# Designing a minibinder against a Streptomyces CDC27 family protein

A tryptophan is the most distinctive residue of the site on this target, a CDC27 family protein from Streptomyces. Around it lies a mostly helical surface of leucines, isoleucines, tyrosines and charged residues. The starting binder had 65 residues in two helices joined by a loop.

Target sequence: MIRTLADRPGGAEDWIVHTLCTLYADLGRAPDGLAYLDILKARRGGKEDWDFFRIRLLLMVRLGLLDEAIEQTQTHPEQDTWYAAWSLSDLLATAGRAEEALSVLERHPACNTSLRAKCLIDLGRIEEAVQVLRQRPQPAPADDPWAGTHSTEPPF

Starting binder: MLSEEQIERLEEIMRPMQKFARDLLAPVIKSFSEDETVEERAERAMDVIDFLNEFFSEAVSEILN

The predicted pose of the binder on its target:
């Protein structure tokens, strides 16, 4: 997270925008946050990098627009990445679509074993969930969801 | 490449920076009027964001240099 901030020009901008949009949601102004992101996207030629798109997802979920958030994640240009798969599976699980969430996670099997286990538990497949948790990879893969690119949780 | 010392210094300032950003942005959002357009409200927020981005860029640059 800090290395991402230091490694990119304007990296400070994405965490400041995240702070602003979190405030919008906390103060009951989430639609103003979406409008702000729309203006920012327009200034960038209609393109929205994943860093800002995930902030949009935060606001959409806070507004109860979960189905729309899922659809937009599925159509995002970066939708084939591991971090998009993580976000999509989390949205699907939140929507009660655990079979679909599990299917997405199986395309990225080293990613987020905790969420895979949760989806299996929701489906009543407890023994499989235990096996997934017993086989947790050591912190060796370079591309875990949080290593050097994004945080999907607020920094509280 | 960042040194461990530079990373530690950046981590030390992040919490105060996040608090400062919230302290500057929250009053602006709370002051929004229904008479303002969405664009006018966004411009006021962007003015604060631009200031914060310049402020933090200078602080980060001092740590990295």
């Amino acid at each position: 997270m800090i290395r991402t901030l230091a490694d990119r020009p304007g990296g400070a901008e994405d965490w400041i925008v995240h702070t602003l949009c979190t405030l919008y949601a906390d103060l009951g102004r989430a639609p103003d946050g979406l409008a702000y992101l729309d203006i920012l996207k327009a200034r960038r030629g209609g393109k929205e990098d994943w860093d800002f798109f995930r902030i949009r997802l935060l606001l959409m979920v806070r507004l109860g627009l979960l189905d729309e958030a899922i659809e937009q994640t599925q159509t995002h240009p970066e939708q084939d990445t591991w971090y998009a798969a993580w976000s999509l599976s989390d949205l699907l699980a939140t929507a009660g679509r655990a079979e679909e969430a599990l299917s997405v996670l199986e395309r990225h099997p080293a990613c987020n074993t905790s969420l895979r286990a949760k989806c299996l538990i929701d489906l009543g497949r407890i023994e499989e969930a235990v096996q997934v948790l017993r086989q947790r990879p050591q912190p060796a893969p370079a591309d875990d969801p949080w290593a050097g690119t994004h945080s999907t949780e607020p920094p509280f | 490449m960042l040194s461990e010392e530079q990373i530690e210094r950046l981590e030390e300032i992040m919490r105060p920076m996040q608090k400062f950003a919230r302290d500057l942005l929250a009053p602006v959002i709370k002051s929004f009027s229904e008479d303002e357009t969405v664009e006018e409200r966004a411009e006021r927020a962007m003015d604060v964001i631009d200031f914060l981005n310049e402020f933090f860029s200078e602080a980060v640059s001092e740590i990295l240099n």

All structures, and all verdicts on whether binding rose, fell or held, came from computation rather than measurement. Each trial altered the baseline, meaning the best design so far. Substituted residues belong to the binder, and the partners they touch belong to the target.

1. L10F+L52E changed Leu10 in helix 1, which touched target Ile2, and Leu52 in helix 2, which touched target Ile16. Should the binder carry both, its predicted affinity would fall sharply. No reliable pose emerged. A carboxylate against isoleucine was a plausible cost, though the bulkier Phe10 may have contributed.

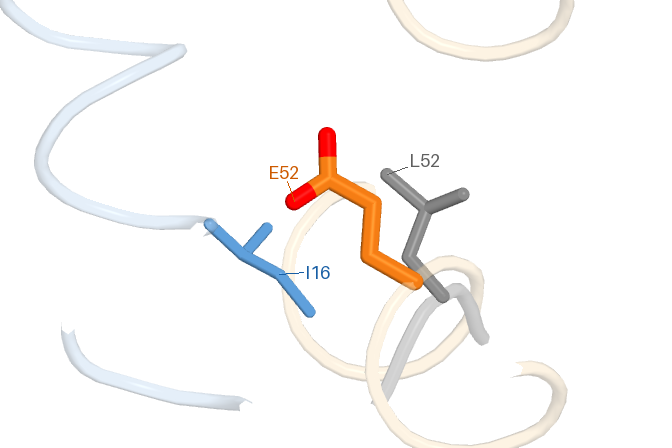
L52E beside target Ile16, with the old side chain gray, the new one orange and target residues blue. Dashes in these pictures mark polar contacts in a single prediction; the text follows the consensus of the predictions, so the two can differ.

2. M46I+L52F altered helix 2, where Met46 lay against target Tyr36, Ile39 and Arg43, and Leu52 against Ile16. The variant showed a large predicted loss in affinity and could not be placed confidently. Both positions stayed hydrophobic, so shape may have mattered: isoleucine branches near the backbone, and phenylalanine is broad and rigid.

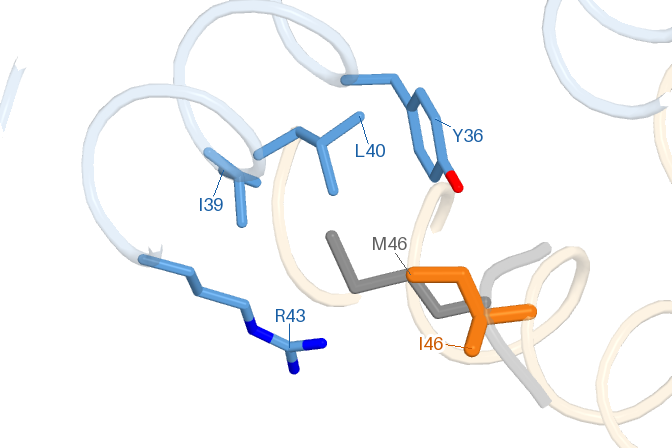
M46I with target Tyr36, Ile39, Leu40 and Arg43.

3. F32Y+N53L replaced loop residue Phe32, which contacted target Tyr24 and Arg29 and made a backbone hydrogen bond to the latter. Asn53 in helix 2 only grazed target Ala12, Glu13 and Ile16. The computed effect on binding was unfavorable, and the pose was uncertain. Either the added hydroxyl or the lost amide could have been responsible.

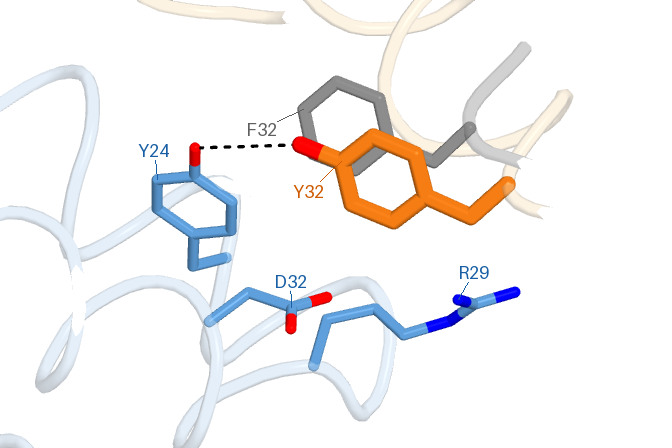
F32Y with target Tyr24, Arg29 and Asp32.

4. E11D+I29L+K30E+F56E involved Ile29, which spanned target Leu20, Leu23, Tyr24 and Leu27 from helix 1. Glu11 touched target Ile2, Lys30 touched Leu27, and Phe56 met Trp15 and Ile16. The predicted change in binding was a steep decrease, with no dependable pose. Trading an aromatic ring for a charge beside tryptophan was one likely liability among several.

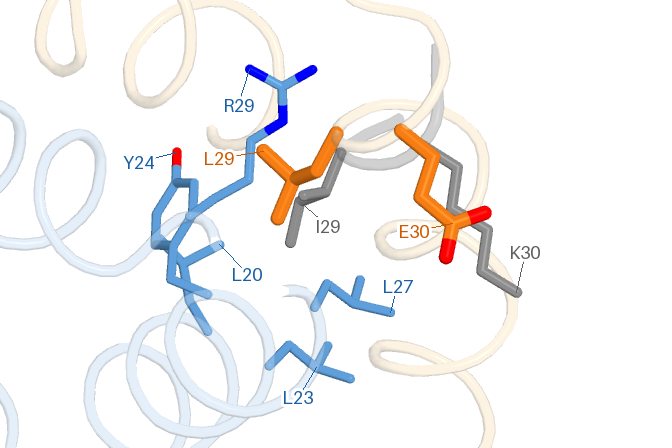
I29L+K30E with target Leu20, Leu23, Tyr24, Leu27 and Arg29.

5. L2Q+I29D+K30G+I49W changed the same Ile29 and Lys30, along with Leu2, on target Ala6, and Ile49 in helix 2, on target Ile16 and Leu20. With these, affinity was expected to drop greatly. The binder found no convincing placement. Aspartate among leucines, helix-weakening glycine and a crowding tryptophan were all possible causes.

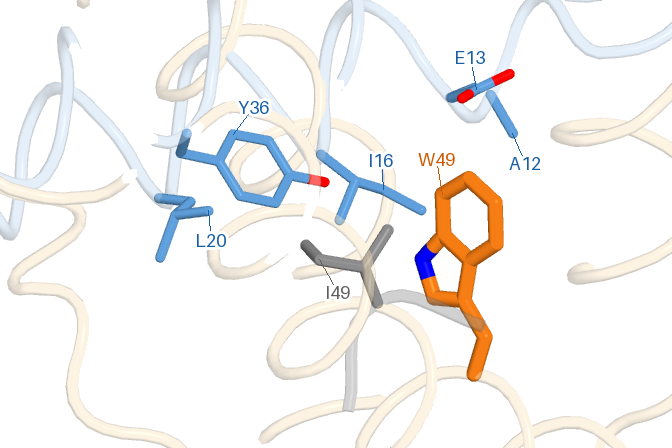
I49W with target Ile16, Leu20 and Tyr36.

6. P16E+A26K altered helix 1, where Pro16 had no stable partner and Ala26 just brushed target Leu23 and Leu27. This variant gave a predicted gain in affinity and became the baseline. Lys26 now rested on both leucines, while Glu16 had no lasting contact. Binder Ala45 and Leu64 gained target Tyr36 and Ala6 respectively, and binder Arg22 lost its salt bridge to target Asp26. Lysine's hydrocarbon stem may have improved packing, and removing proline may have steadied the helix. Neither was tested alone.

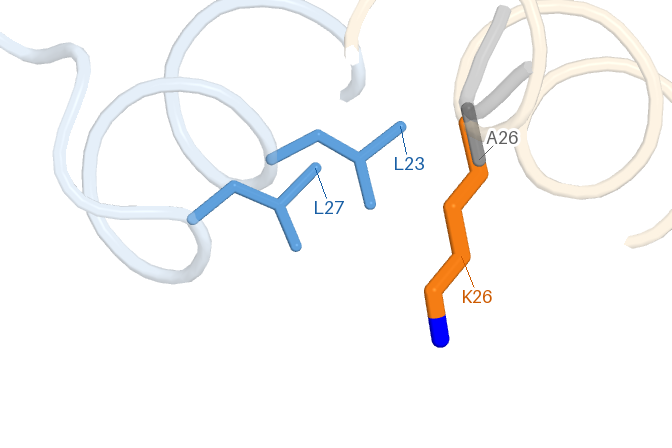
A26K with target Leu23 and Leu27.

7. L10M+L25M replaced two helix 1 leucines, which touched target Ile2 and Leu20 respectively. The computed verdict was strongly unfavorable, and no trustworthy pose remained. Methionine's extra flexibility may have loosened the packing, but the contacts did not explain so large a loss.

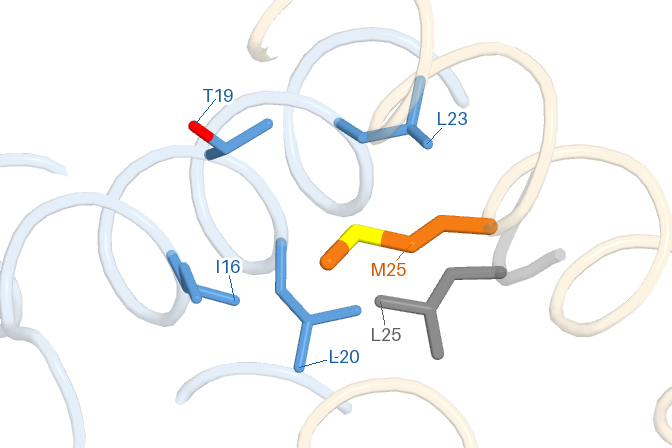
L25M with target Ile16, Thr19, Leu20 and Leu23.

8. F32L+A42L+E43K+F56A changed Phe32, on target Tyr24 and Arg29, and three helix 2 residues. Ala42 touched target Tyr36, Glu43 formed a salt bridge with Arg43, and Phe56 lay on Ala12 and Trp15. Predicted binding decreased greatly, leaving the pose unresolved. Lysine would be expected to repel the arginine, but the two lost rings and added bulk at position 42 were also suspects.

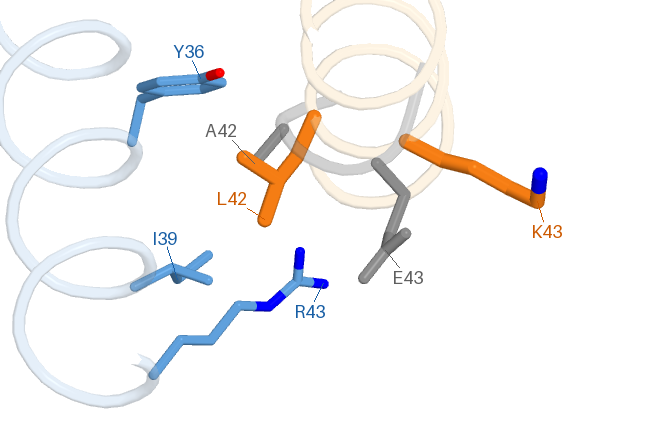
A42L+E43K with target Tyr36, Ile39 and Arg43.

9. Q18R+N53E replaced Gln18 in helix 1, which lay on target Trp15, and Asn53, still only brushing target Ala12, Glu13 and Ile16. Should the binder carry both, its predicted affinity would hold about steady, so the baseline stayed. Arg18 kept the tryptophan contact, and binder Leu64 lost target Ala6. Glu53 pressed against target Glu13, where like charges may have offset the added packing.

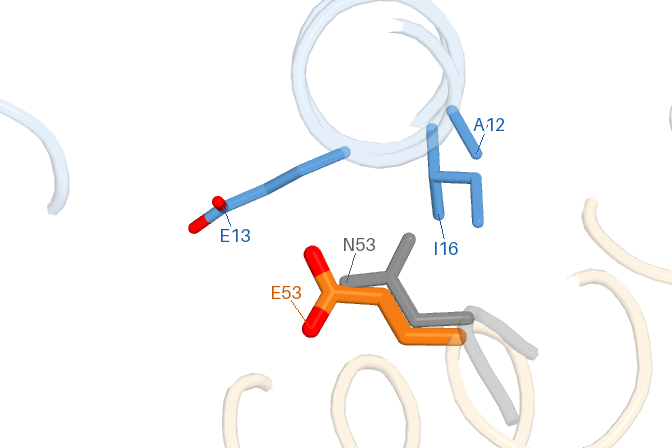
N53E with target Ala12, Glu13 and Ile16.

10. I29V+K30N+I49L+L64I changed Ile29 and Lys30 on the target's leucine patch, Ile49 on target Ile16 and Leu20, and Leu64 on Ala6. The variant suffered a large predicted loss in affinity, without a credible pose. Shortening residues 29 and 30 may have uncovered the patch, though the other substitutions could not be excluded.

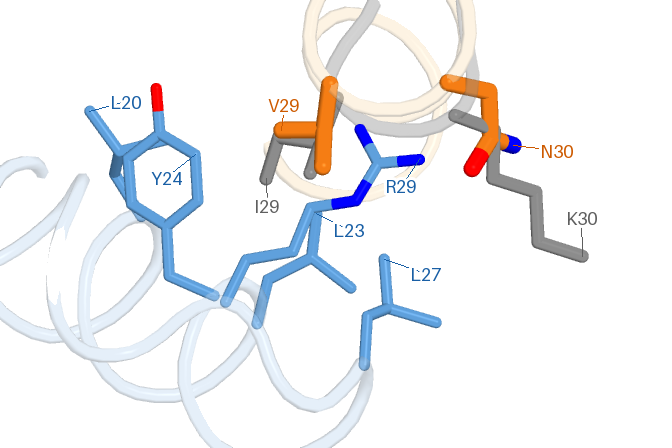
I29V+K30N with target Leu20, Leu23, Tyr24, Leu27 and Arg29.

11. L10Y+Q18E+A45W+F56Y included Ala45 in helix 2, which sat against target Leu20 and Tyr36. Leu10 touched target Ile2, Gln18 touched Trp15, and Phe56 met Ala12 and Trp15. The computed effect was heavily unfavorable, and the binder's position was indeterminate. Tryptophan probably could not fit the space an alanine had filled, although it was not tested alone.

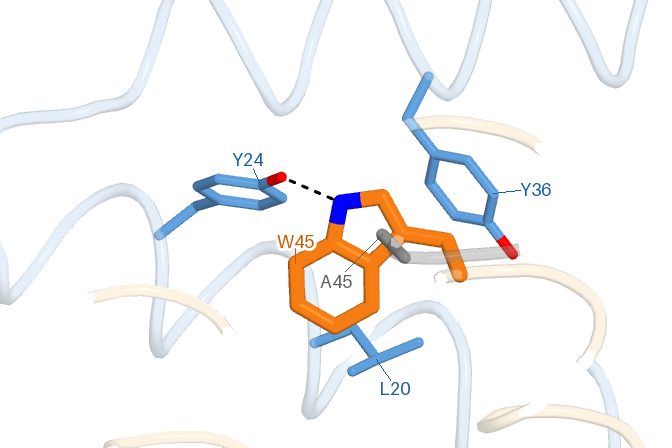
A45W with target Leu20, Tyr24 and Tyr36.

12. M14K+I49M+L52Y+F56L altered four hydrophobic contacts. Met14 in helix 1 touched target Leu5 and Trp15, Ile49 touched Ile16 and Leu20, Leu52 touched Ile16, and Phe56 touched Ala12 and Trp15. The predicted change was a large decrease, with no reliable pose. Reshaping three successive turns of helix 2 may have spoiled the fit around target Trp15 and Ile16.

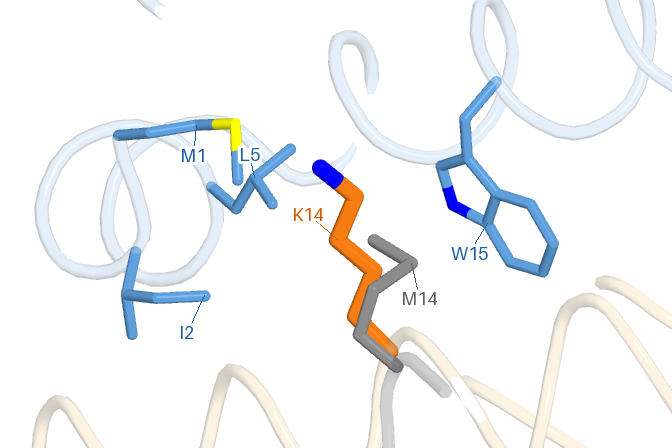
M14K with target Met1, Ile2, Leu5 and Trp15.

13. M14D+Q18R+V38D+F56Y changed Met14, Gln18 and Phe56, all touching target Trp15, and Val38 in helix 2, touching target Ala35. With these, affinity was expected to rise, and the variant became the baseline. Arg18 and Tyr56 kept the tryptophan contact, whereas Asp14 had no steady partner. Asp38 still touched target Ala35 but approached the like-charged Asp32. Binder Glu39 gained a salt bridge to target Arg43, and Ala42 replaced Met46 on target Ile39. Contacts with target Ile2 and Ala6 were lost. The new salt bridge may have helped, but no substitution could be credited individually. Evidently Met14 was dispensable here, and F56Y need not have caused the loss in trial 11.

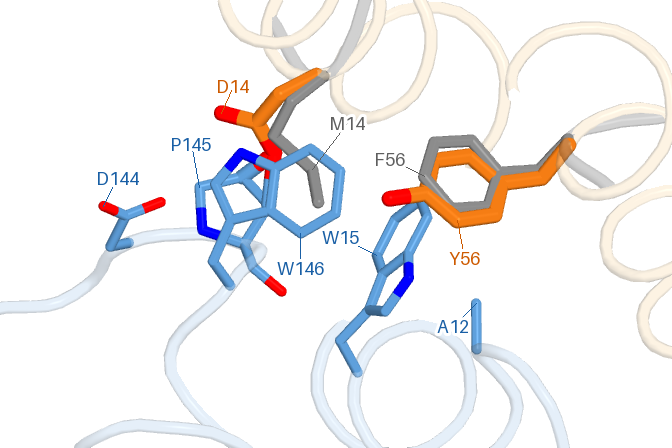
F56Y+M14D with target Ala12, Trp15, Asp144, Pro145 and Trp146.

14. F32D+M46V+N53H+S61M replaced Phe32, on target Tyr24, and Met46, on target Tyr36, Leu40 and Arg43. Asn53 now touched target Ala12 and hydrogen-bonded to the backbone of Gly10 and Ala12, while Ser61 had no regular partner. The variant showed a steep predicted loss in affinity and could not be placed with confidence. Lost hydrophobic packing and disrupted hydrogen bonds were both plausible reasons.

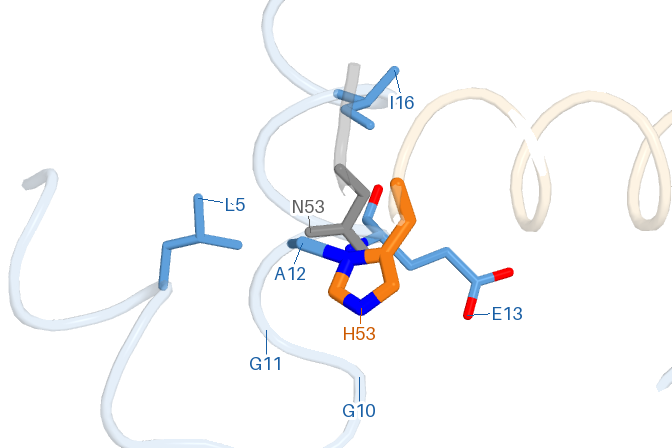
N53H with target Gly10, Gly11, Ala12 and Glu13.

15. A21R+I29W+F32W+E43D enlarged Ala21, which skimmed target Trp15 and Thr19, Ile29, which covered the leucine patch and made a backbone hydrogen bond to target Arg29, and Phe32, on target Tyr24. It also shortened Glu43, the partner of target Arg43. The computed verdict was strongly unfavorable, with no settled pose. Two neighboring tryptophans may have overfilled the space around target Tyr24.

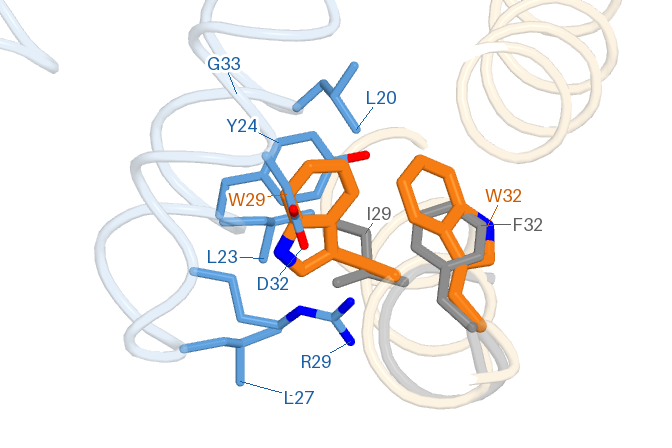
I29W+F32W with target Leu20, Leu23, Tyr24, Leu27 and Arg29.

16. A45S added a hydroxyl to Ala45, which lay against target Leu20 and Tyr36. Predicted binding decreased. Ser45 kept both contacts and gained a hydrogen bond to target Tyr24, but binder Lys26 lost target Leu27, and binder Glu39 lost its salt bridge. The new bond probably did not repay the cost of burying a polar group, and serine also favors helices less than alanine does.

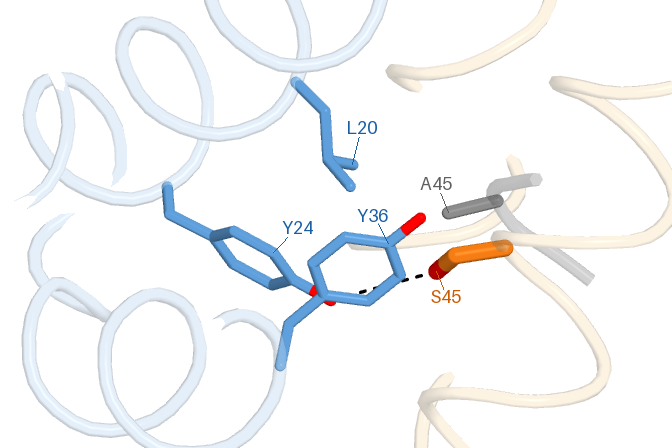
A45S with target Leu20, Tyr24 and Tyr36.

17. I49V removed one carbon from Ile49, which touched target Ile16, Leu20 and Tyr36. Should the binder carry it, its predicted affinity would rise, so it was kept. Val49 touched only Ile16. Binder Glu39 and Met46 gained packing on target Ile39, while Ala42 lost that contact and Met46 left target Arg43. The smaller side chain may have let helix 2 settle better, consistent with the losses of variants carrying leucine, methionine or tryptophan here.

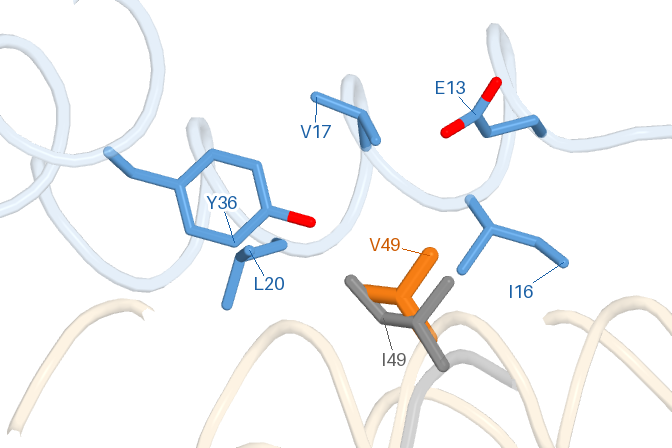
I49V with target Glu13, Ile16, Val17, Leu20 and Tyr36.

The best design combined P16E+A26K, M14D+Q18R+V38D+F56Y and I49V. Its predicted binding was far better than that of the start, and its modelled interface was confident.

Final binder: MLSEEQIERLEEIDREMRKFARDLLKPVIKSFSEDETDEERAERAMDVVDFLNEFYSEAVSEILN

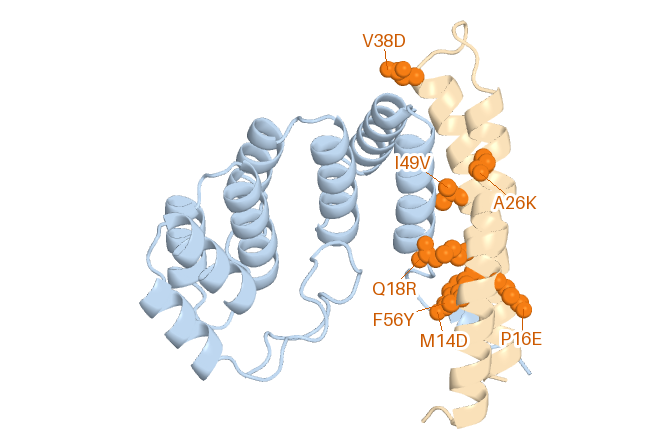
The final complex, with the target pale blue, the binder pale orange and side chains that differ from the start as orange spheres.

The predictions favored a closely fitted hydrophobic interface. On binder helix 1, Leu25, Ile29 and the stems of Lys26 and Lys30 covered the target's Leu20, Leu23 and Leu27, with Phe32 in the loop against target Tyr24 and Arg29. Binder Met17 and an aromatic ring at position 56 met target Trp15. Helix 2 did best with small nonpolar residues at 42, 45 and 49, a flexible Met46 on target Tyr36, Ile39 and Leu40, and Leu52 on target Ile16. Around the edge, binder Glu39 and Glu43 paired with target Arg43, binder Arg41 paired with target Asp32, and binder Asn53 hydrogen-bonded to the target backbone.

The predictions argued against bulky or charged replacements in this core, a hydroxyl at position 45 and charge reversal at binder position 43, while tolerating some like charges at the rim. Only the preferences for Ala45 over serine and Val49 over isoleucine rested on single substitutions. The rest were inferred from combined changes and modelled contacts.